User: The target is ubiquitin-like protein 3: MSSHVPADMINLRLILVSGKTKEFLFSPNDSASDIAKHVYDNWPMDWEEEQVSSPNILRLIYQGRFLHGNVTLGALKLPFGKTTVMHLVARETLPEPNSQGQRNREKTGESNCCVIL

The starting antibody Fv, numbered sequentially along each chain, is: VH: QVQLQQSGPRLVRPSQTLSLTCAISGDSISTSDVAWSWIRQSPSRGLEWLGRTQYDEEFYNDYAVSVKSRITVNPDTSRNQFTLQLNSVTPEDTALYYCARVGEDDDGDPISGFAYWGQGTLVTVSS VL: QSALTQPASVSGSPGQSITISCTGTSSDFGQYNDVNWYQQHPDKAPKVLLYEDSKRPSGVSSRFSGSKSGNTASLTISGLQAEDQADYHCSSLINPIIWVFGGGTKLTVL

Structure prediction before any mutation:
Amino acid sequence: MSSHVPADMINLRLILVSGKTKEFLFSPNDSASDIAKHVYDNWPMDWEEEQVSSPNILRLIYQGRFLHGNVTLGALKLPFGKTTVMHLVARETLPEPNSQGQRNREKTGESNCCVIL
Amino acid sequence: QVQLQQSGPRLVRPSQTLSLTCAISGDSISTSDVAWSWIRQSPSRGLEWLGRTQYDEEFYNDYAVSVKSRITVNPDTSRNQFTLQLNSVTPEDTALYYCARVGEDDDGDPISGFAYWGQGTLVTVSS
Amino acid sequence: QSALTQPASVSGSPGQSITISCTGTSSDFGQYNDVNWYQQHPDKAPKVLLYEDSKRPSGVSSRFSGSKSGNTASLTISGLQAEDQADYHCSSLINPIIWVFGGGTKLTVL
Repeated sequence: MSSHVPADMINLRLILVSGKTKEFLFSPNDSASDIAKHVYDNWPMDWEEEQVSSPNILRLIYQGRFLHGNVTLGALKLPFGKTTVMHLVARETLPEPNSQGQRNREKTGESNCCVIL
Repeated sequence: QVQLQQSGPRLVRPSQTLSLTCAISGDSISTSDVAWSWIRQSPSRGLEWLGRTQYDEEFYNDYAVSVKSRITVNPDTSRNQFTLQLNSVTPEDTALYYCARVGEDDDGDPISGFAYWGQGTLVTVSS
Repeated sequence: QSALTQPASVSGSPGQSITISCTGTSSDFGQYNDVNWYQQHPDKAPKVLLYEDSKRPSGVSSRFSGSKSGNTASLTISGLQAEDQADYHCSSLINPIIWVFGGGTKLTVL
């Protein structure tokens, strides 16, 4: 854990399904969609194999659930000056919902393994 | 206050389909940033997460590998409930079944664990 | 079989501290902050004690603390009390979506 995280910022360690990680600093006012756009616009060089075509494809997963794009880090009550881990995944085109208005998410490669990125 | 109320048969014969319902009160199944899960417990295997549904513009389902070929979780927005269907059951599917919700609790705490559980339904699979 | 290993039982006397371990079988277990701990009394649903390795929900006693080092997470209960006698479960994600649980630990007080 780095002790250099500013006391008024939230450090996110983003983990890709591939296991690659990168840390970014955000404010509590940043939403999940703001974070996705920032990461898209500042895509790490060593993530080139995971590059996506649009920020709209990117989703944050926090503790096993997708975050709605409007959720802010402040609404999650994440600690200042500390690192929080989230996954960054690409939301691929999914099959059309069945008659109950649901759909099963397809994960490239594995059903018991990581979501694609 | 969020409450999860389970219903369904307690005895199922081998090769049949186990079907349980979890009715939600004090919350909506379409609440953003939460996921609705089925978890079972047996003496031999302990707690076992089976699958979940989550609303994010539409419902998304994910299932444990061990049951993926046999399981369906069905959300129902009109009744504010979700169901578990587990096909082709064997005696090894005998367990205490829970529905549960992961996500923020009523006090606004960012609980990332399963803070809400149904009362549990003991399902026996036998002839 | 469980992807998380816990001791089947632990015991302690009132006032002592005890530690329950939860060891991941995946090489990436230590990279996440996703270990949760649950307390389960007989005939009751589990109750979350800790989340994200060490965070406590409101209303959970500070006698319960958590840590993780390398491939092992730990739940420590200080000032052991009779009502702490229960089953304790750890959980973690094996990928960003799928939860797994440890086999559970029965804590006997005295």

Reply: All structures and binding effects here are computed rather than measured, and may be mistaken.

User: I need a binder at least as good as the start. Does H:Y60V + L:P96L clear that bar?

Reply: No, it is predicted to fall short. H:Y60 hydrogen-bonds to target R91 and rests against L94, while L:P96 sits against target I61 and H87. The mutant has no reliable pose, so its new contacts are unknown.

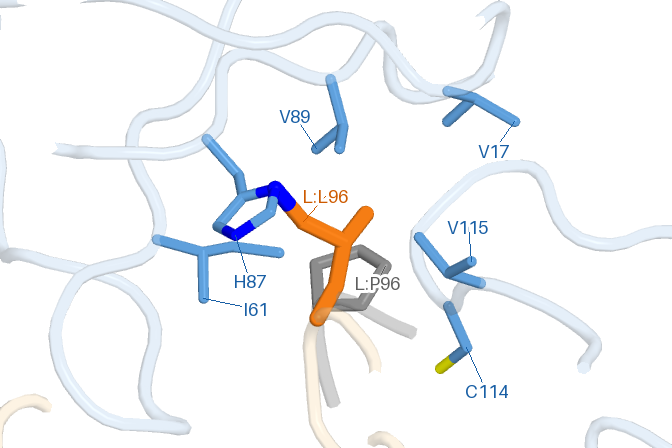
L:P96L near target I61 and H87, with the old side chain gray, the new one orange and the target blue. Dashes in these pictures mark polar contacts in a single prediction; the text goes by what most predictions agree on, which may be fewer bonds.

User: After H:F59P + H:Y60T, does binding go down?

Reply: Yes, predicted binding goes down. H:F59 has no lasting target contact, but the H:Y60 ring that meets target R91 is again removed. Proline might also distort CDR-H2, though the complex is too uncertain to tell.

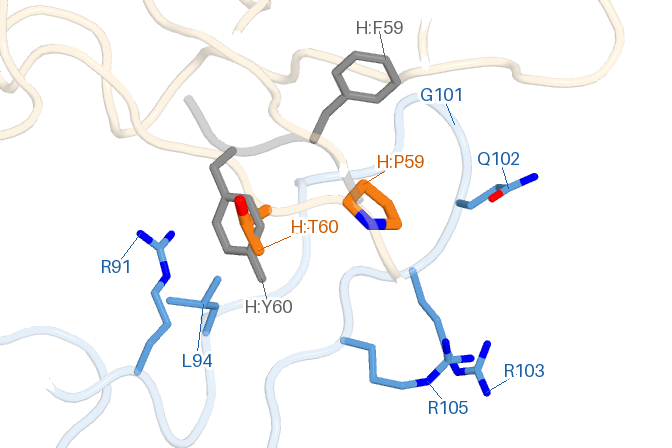
H:F59P + H:Y60T near target R91 and L94.

User: Is binding diminished with H:S112T + L:W99Y?

Reply: Yes, it is predicted to be diminished. Both original residues lie against target Q63, with H:S112 hydrogen-bonding to it. These swaps are chemically conservative, yet no dependable pose emerges to show which is responsible.

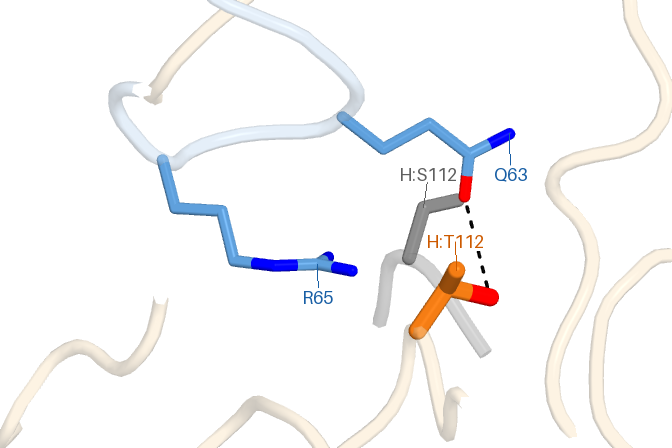
H:S112T near target Q63 and R65.

User: Does L:K55Y + L:P96M sacrifice binding strength?

Reply: Yes, modelled strength drops. Originally L:K55 touches target P79, and L:P96 meets target I61 and H87. The mutant cannot be placed reliably. Proline's compact ring may suit that surface, but neither swap is tested alone.

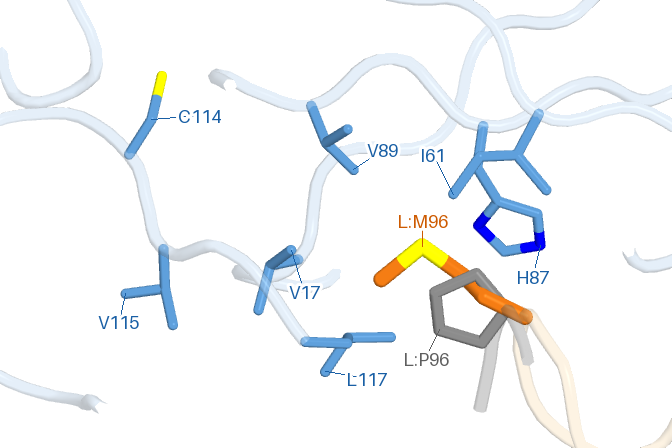
L:P96M near target I61, H87 and V89.

User: Does H:D33N + H:Q54M at least match the start?

Reply: No, it is expected to fall short. H:D33 hydrogen-bonds with target R65 and H68, and H:Q54 with the backbone of target F66. Methionine lacks glutamine's amide, a possible cause, though the new contacts are unresolved.

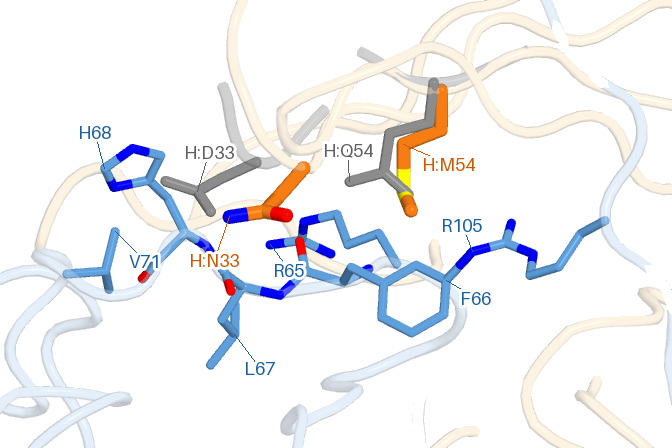
H:D33N + H:Q54M laid onto the earlier pose, near target R65, F66 and H68.

User: After H:E104D + L:I97F, does binding go down?

Reply: No, predicted binding rises greatly, and both swaps enter the best design so far. L:I97 touches only target I61, whereas L:F97 also reaches target F66 and C114. The larger ring plausibly covers this hydrophobic patch better. Neither H:E104 nor H:D104 makes a steady contact, though an indirect contribution is possible. As the pose shifts, H:D33 settles against target H68 and H:E57 gains a salt bridge to target R91.

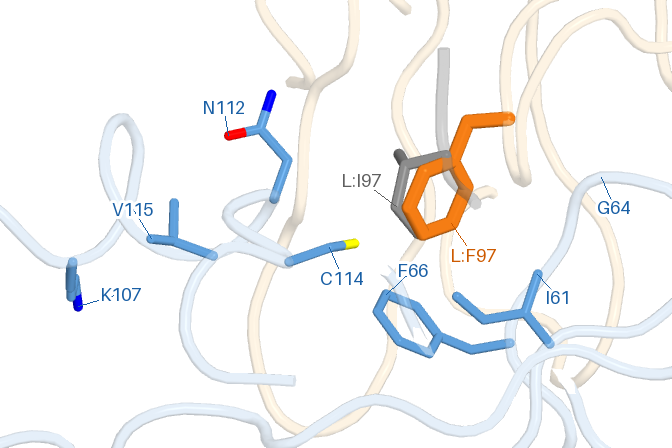
L:I97F near target I61, F66 and C114.

User: Is binding diminished with H:D33F + H:G103D?

Reply: Yes, predicted binding is greatly diminished. H:D33 hydrogen-bonds with target R65 and H68, while H:G103 grazes that arginine. Added bulk could crowd this polar area, but there is no trustworthy pose to confirm it.

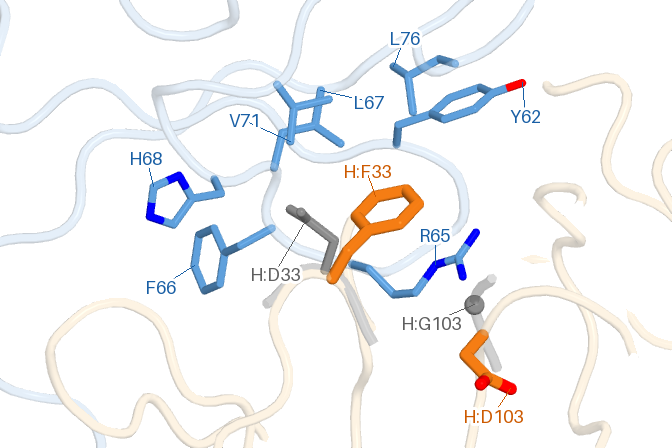
H:D33F + H:G103D near target R65, L67 and H68.

User: Does H:D33G + L:D34N sacrifice strength?

Reply: Yes, computed strength falls. In a shifted pose, H:G33 keeps its backbone hydrogen bond to target R65 but, lacking a side chain, loses the contacts with target L67 and H68. L:N34 skims target Q63 just as L:D34 does, making glycine the likelier cause.

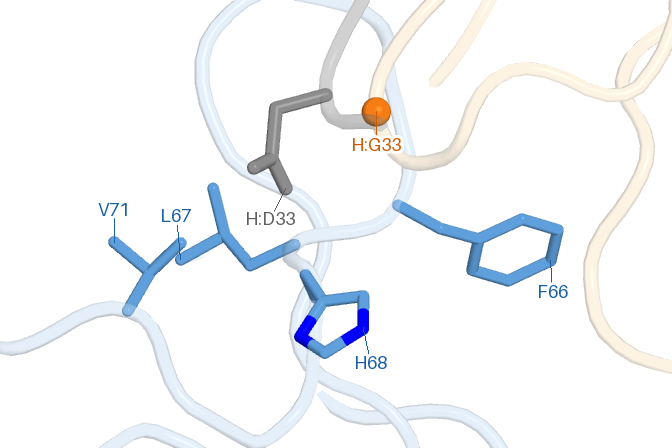
H:D33G near target L67 and H68.

User: Is L:Q31I + L:L93H at least as good as the best design so far?

Reply: No, it is predicted to fall far short. L:Q31 only brushes target R13, I15 and V85, while L:L93 fits against target Q63 and G64. A polar ring may fit poorly there, but the mutant's placement is uncertain.

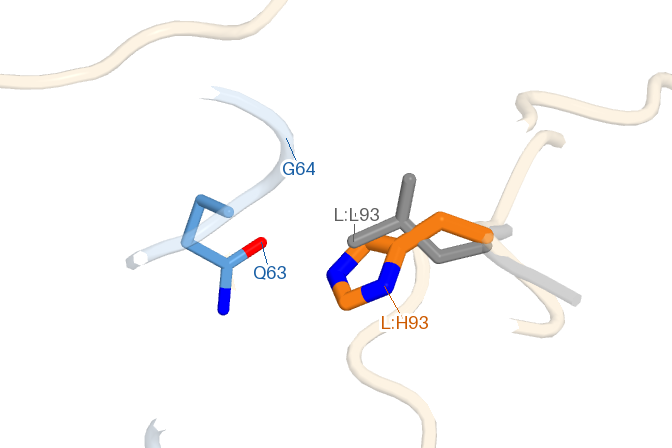
L:L93H laid onto the earlier pose, near target Q63 and G64.

User: After H:E58V + L:Y32F, does binding drop?

Reply: Yes, modelled binding drops steeply. H:V58 keeps the contact with target L94, while L:F32 keeps target I15 but trades V85 for T21. The pose shifts and even gains contacts, including a salt bridge from H:D62 to target R105, so the contacts do not explain the loss.

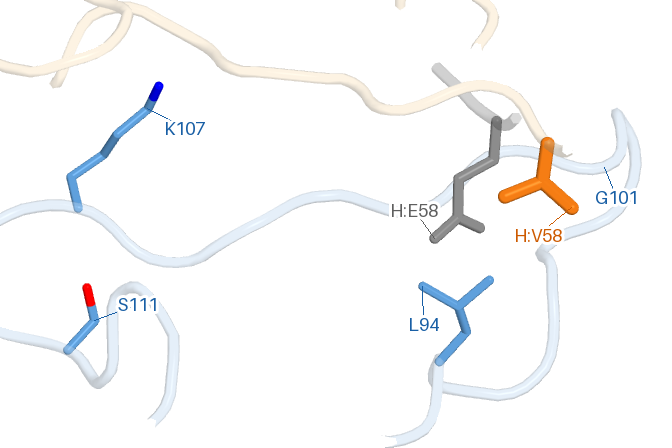
H:E58V near target L94 and K107.

User: Is binding diminished with H:Q54P + H:D56W?

Reply: Yes, the prediction is a severe decline, with no reliable pose. H:Q54 hydrogen-bonds to the backbone of target F66, and H:D56 forms salt bridges with target R59 and R91. Proline and tryptophan supply neither the amide nor the charge, which probably matters.

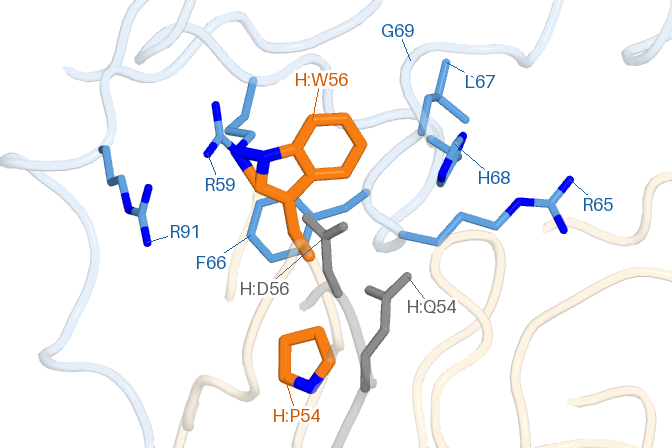
H:Q54P + H:D56W near target R59, F66 and R91.

User: Does H:A35E + H:D56E sacrifice strength?

Reply: Yes, predicted strength is lost. H:E35 presses on target R65, which alanine only grazes. H:E56 still touches target F66 but loses the salt bridges to R59 and R91, suggesting that length matters as well as charge. The shifted pose gives H:N61 backbone hydrogen bonds, but puts H:R52 near the like charge of target R105.

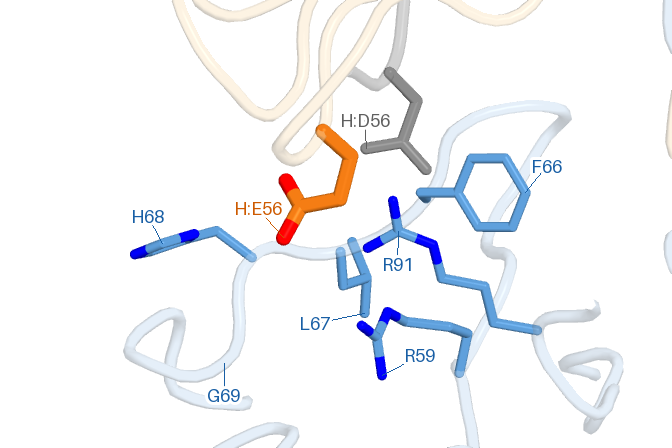
H:D56E near target R59, F66 and R91.

User: Does H:D33N + H:V102L clear the bar set by the best design so far?

Reply: Yes, it is predicted to surpass it, and both swaps are kept. H:V102 hardly reaches target Q63 and R65, whereas the longer H:L102 rests against target G64 and R65. H:N33 retains both hydrogen bonds, though not the packing against target L67 and H68. The pose shifts, L:W99 eases off target Q63, and H:D104 gains a salt bridge to target R65. H:D33N also appears in the unfavorable pair with H:Q54M, so its own effect is unclear.

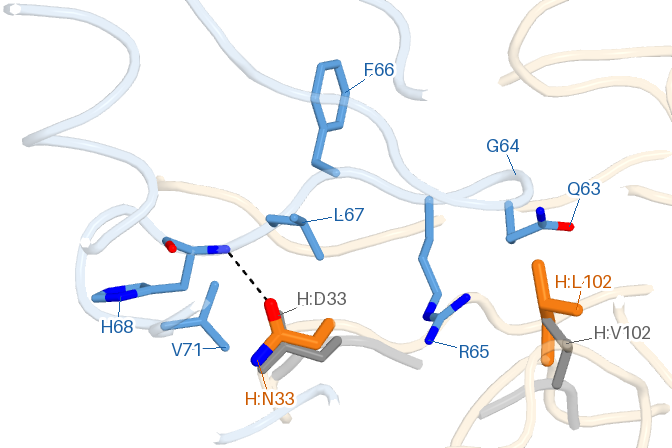
H:D33N + H:V102L near target G64, R65 and H68.

User: After H:R52K + L:L93V, does binding go down?

Reply: Yes, computed binding goes down sharply. H:R52 hydrogen-bonds to the backbone of target G64, which lysine merely brushes. The shorter L:V93 keeps target Q63 but also loses G64. Although L:W99 regains target Q63 in the shifted pose, the looser hold on G64 may outweigh that.

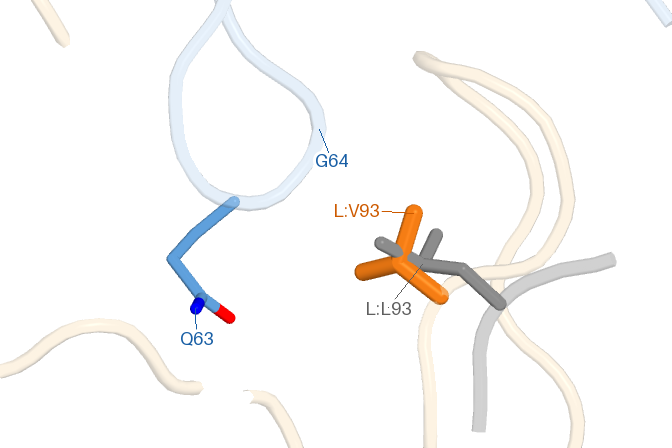
L:L93V near target Q63 and G64.

User: Is binding diminished with L:F97D + L:W99G?

Reply: Yes, it is expected to be much diminished. L:F97 now covers target I61, F66 and C113, while L:W99 lightly touches target Q63 and G64. No credible pose results. A charge likely suits the hydrophobic patch poorly, and glycine may loosen CDR-L3.

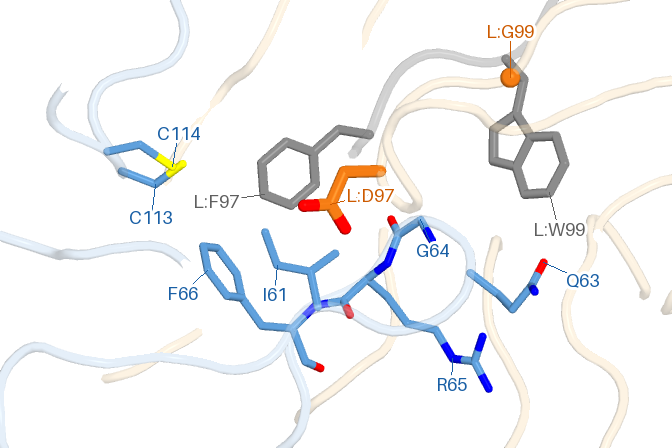
L:F97D + L:W99G laid onto the earlier pose, near target I61, Q63 and F66.

User: Does H:L102T + L:Q31G sacrifice strength?

Reply: Yes, a great deal of predicted strength is lost. The pose shifts, and leucine's fit against target G64 and R65 shrinks to a glancing contact with R65. L:Q31G gives up only a faint touch on target R13, so losing leucine seems the larger cost, though the swaps are not separated.

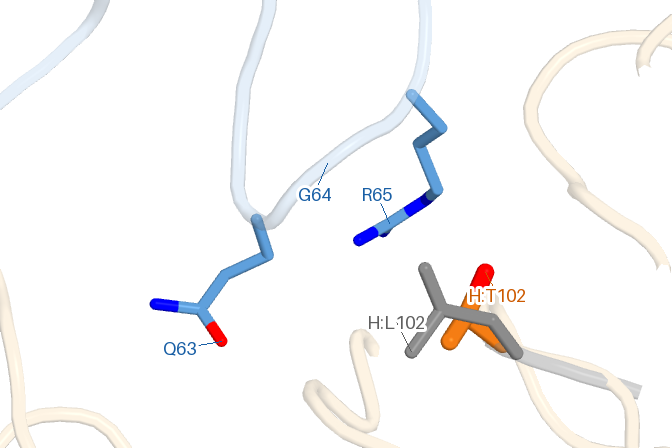
H:L102T near target Q63, G64 and R65.

User: Which design is best overall?

Reply: The one carrying H:D33N + H:V102L + H:E104D + L:I97F. It is predicted to bind far better than the start, with moderate confidence in its interface. Its sequence is: VH: QVQLQQSGPRLVRPSQTLSLTCAISGDSISTSNVAWSWIRQSPSRGLEWLGRTQYDEEFYNDYAVSVKSRITVNPDTSRNQFTLQLNSVTPEDTALYYCARLGDDDDGDPISGFAYWGQGTLVTVSS VL: QSALTQPASVSGSPGQSITISCTGTSSDFGQYNDVNWYQQHPDKAPKVLLYEDSKRPSGVSSRFSGSKSGNTASLTISGLQAEDQADYHCSSLINPFIWVFGGGTKLTVL

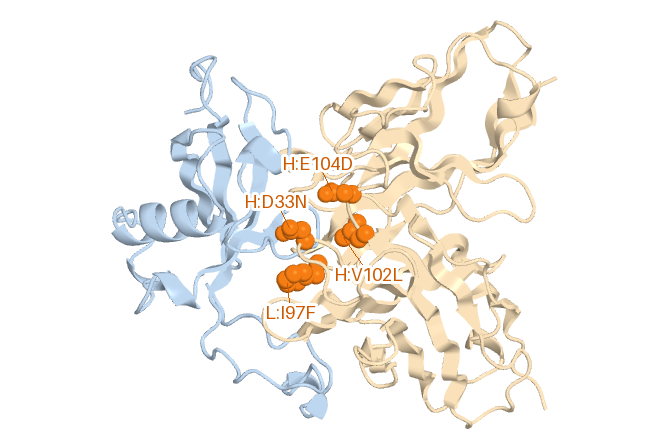
The final complex, with the target pale blue, the binder pale orange and the changed side chains as orange spheres.

User: What does this target want from a binder?

Reply: The predictions favor ample hydrophobic side chains at two sites: aromatic L:F97 against target I61 and F66, and H:L102 against target G64 and R65. They also favor short acids facing arginines, with H:D56 pairing with target R59 and R91, and H:D104 with target R65.

The target backbone at G64, F66 and H68 appears to want hydrogen-bonding partners, supplied by H:R52, H:Q54 and either H:N33 or H:D33. Around these, the favored design keeps H:Y60 on target R91, L:Y32 on target I15 and V85, L:L93 on target Q63 and G64, and L:P96 on target I61 and H87.

The predictions argue against putting a charge in place of L:F97, shortening H:L102 or L:L93, lengthening or neutralizing H:D56, and removing those backbone partners. Every mutant pairs two swaps, so each preference at a single position remains an inference.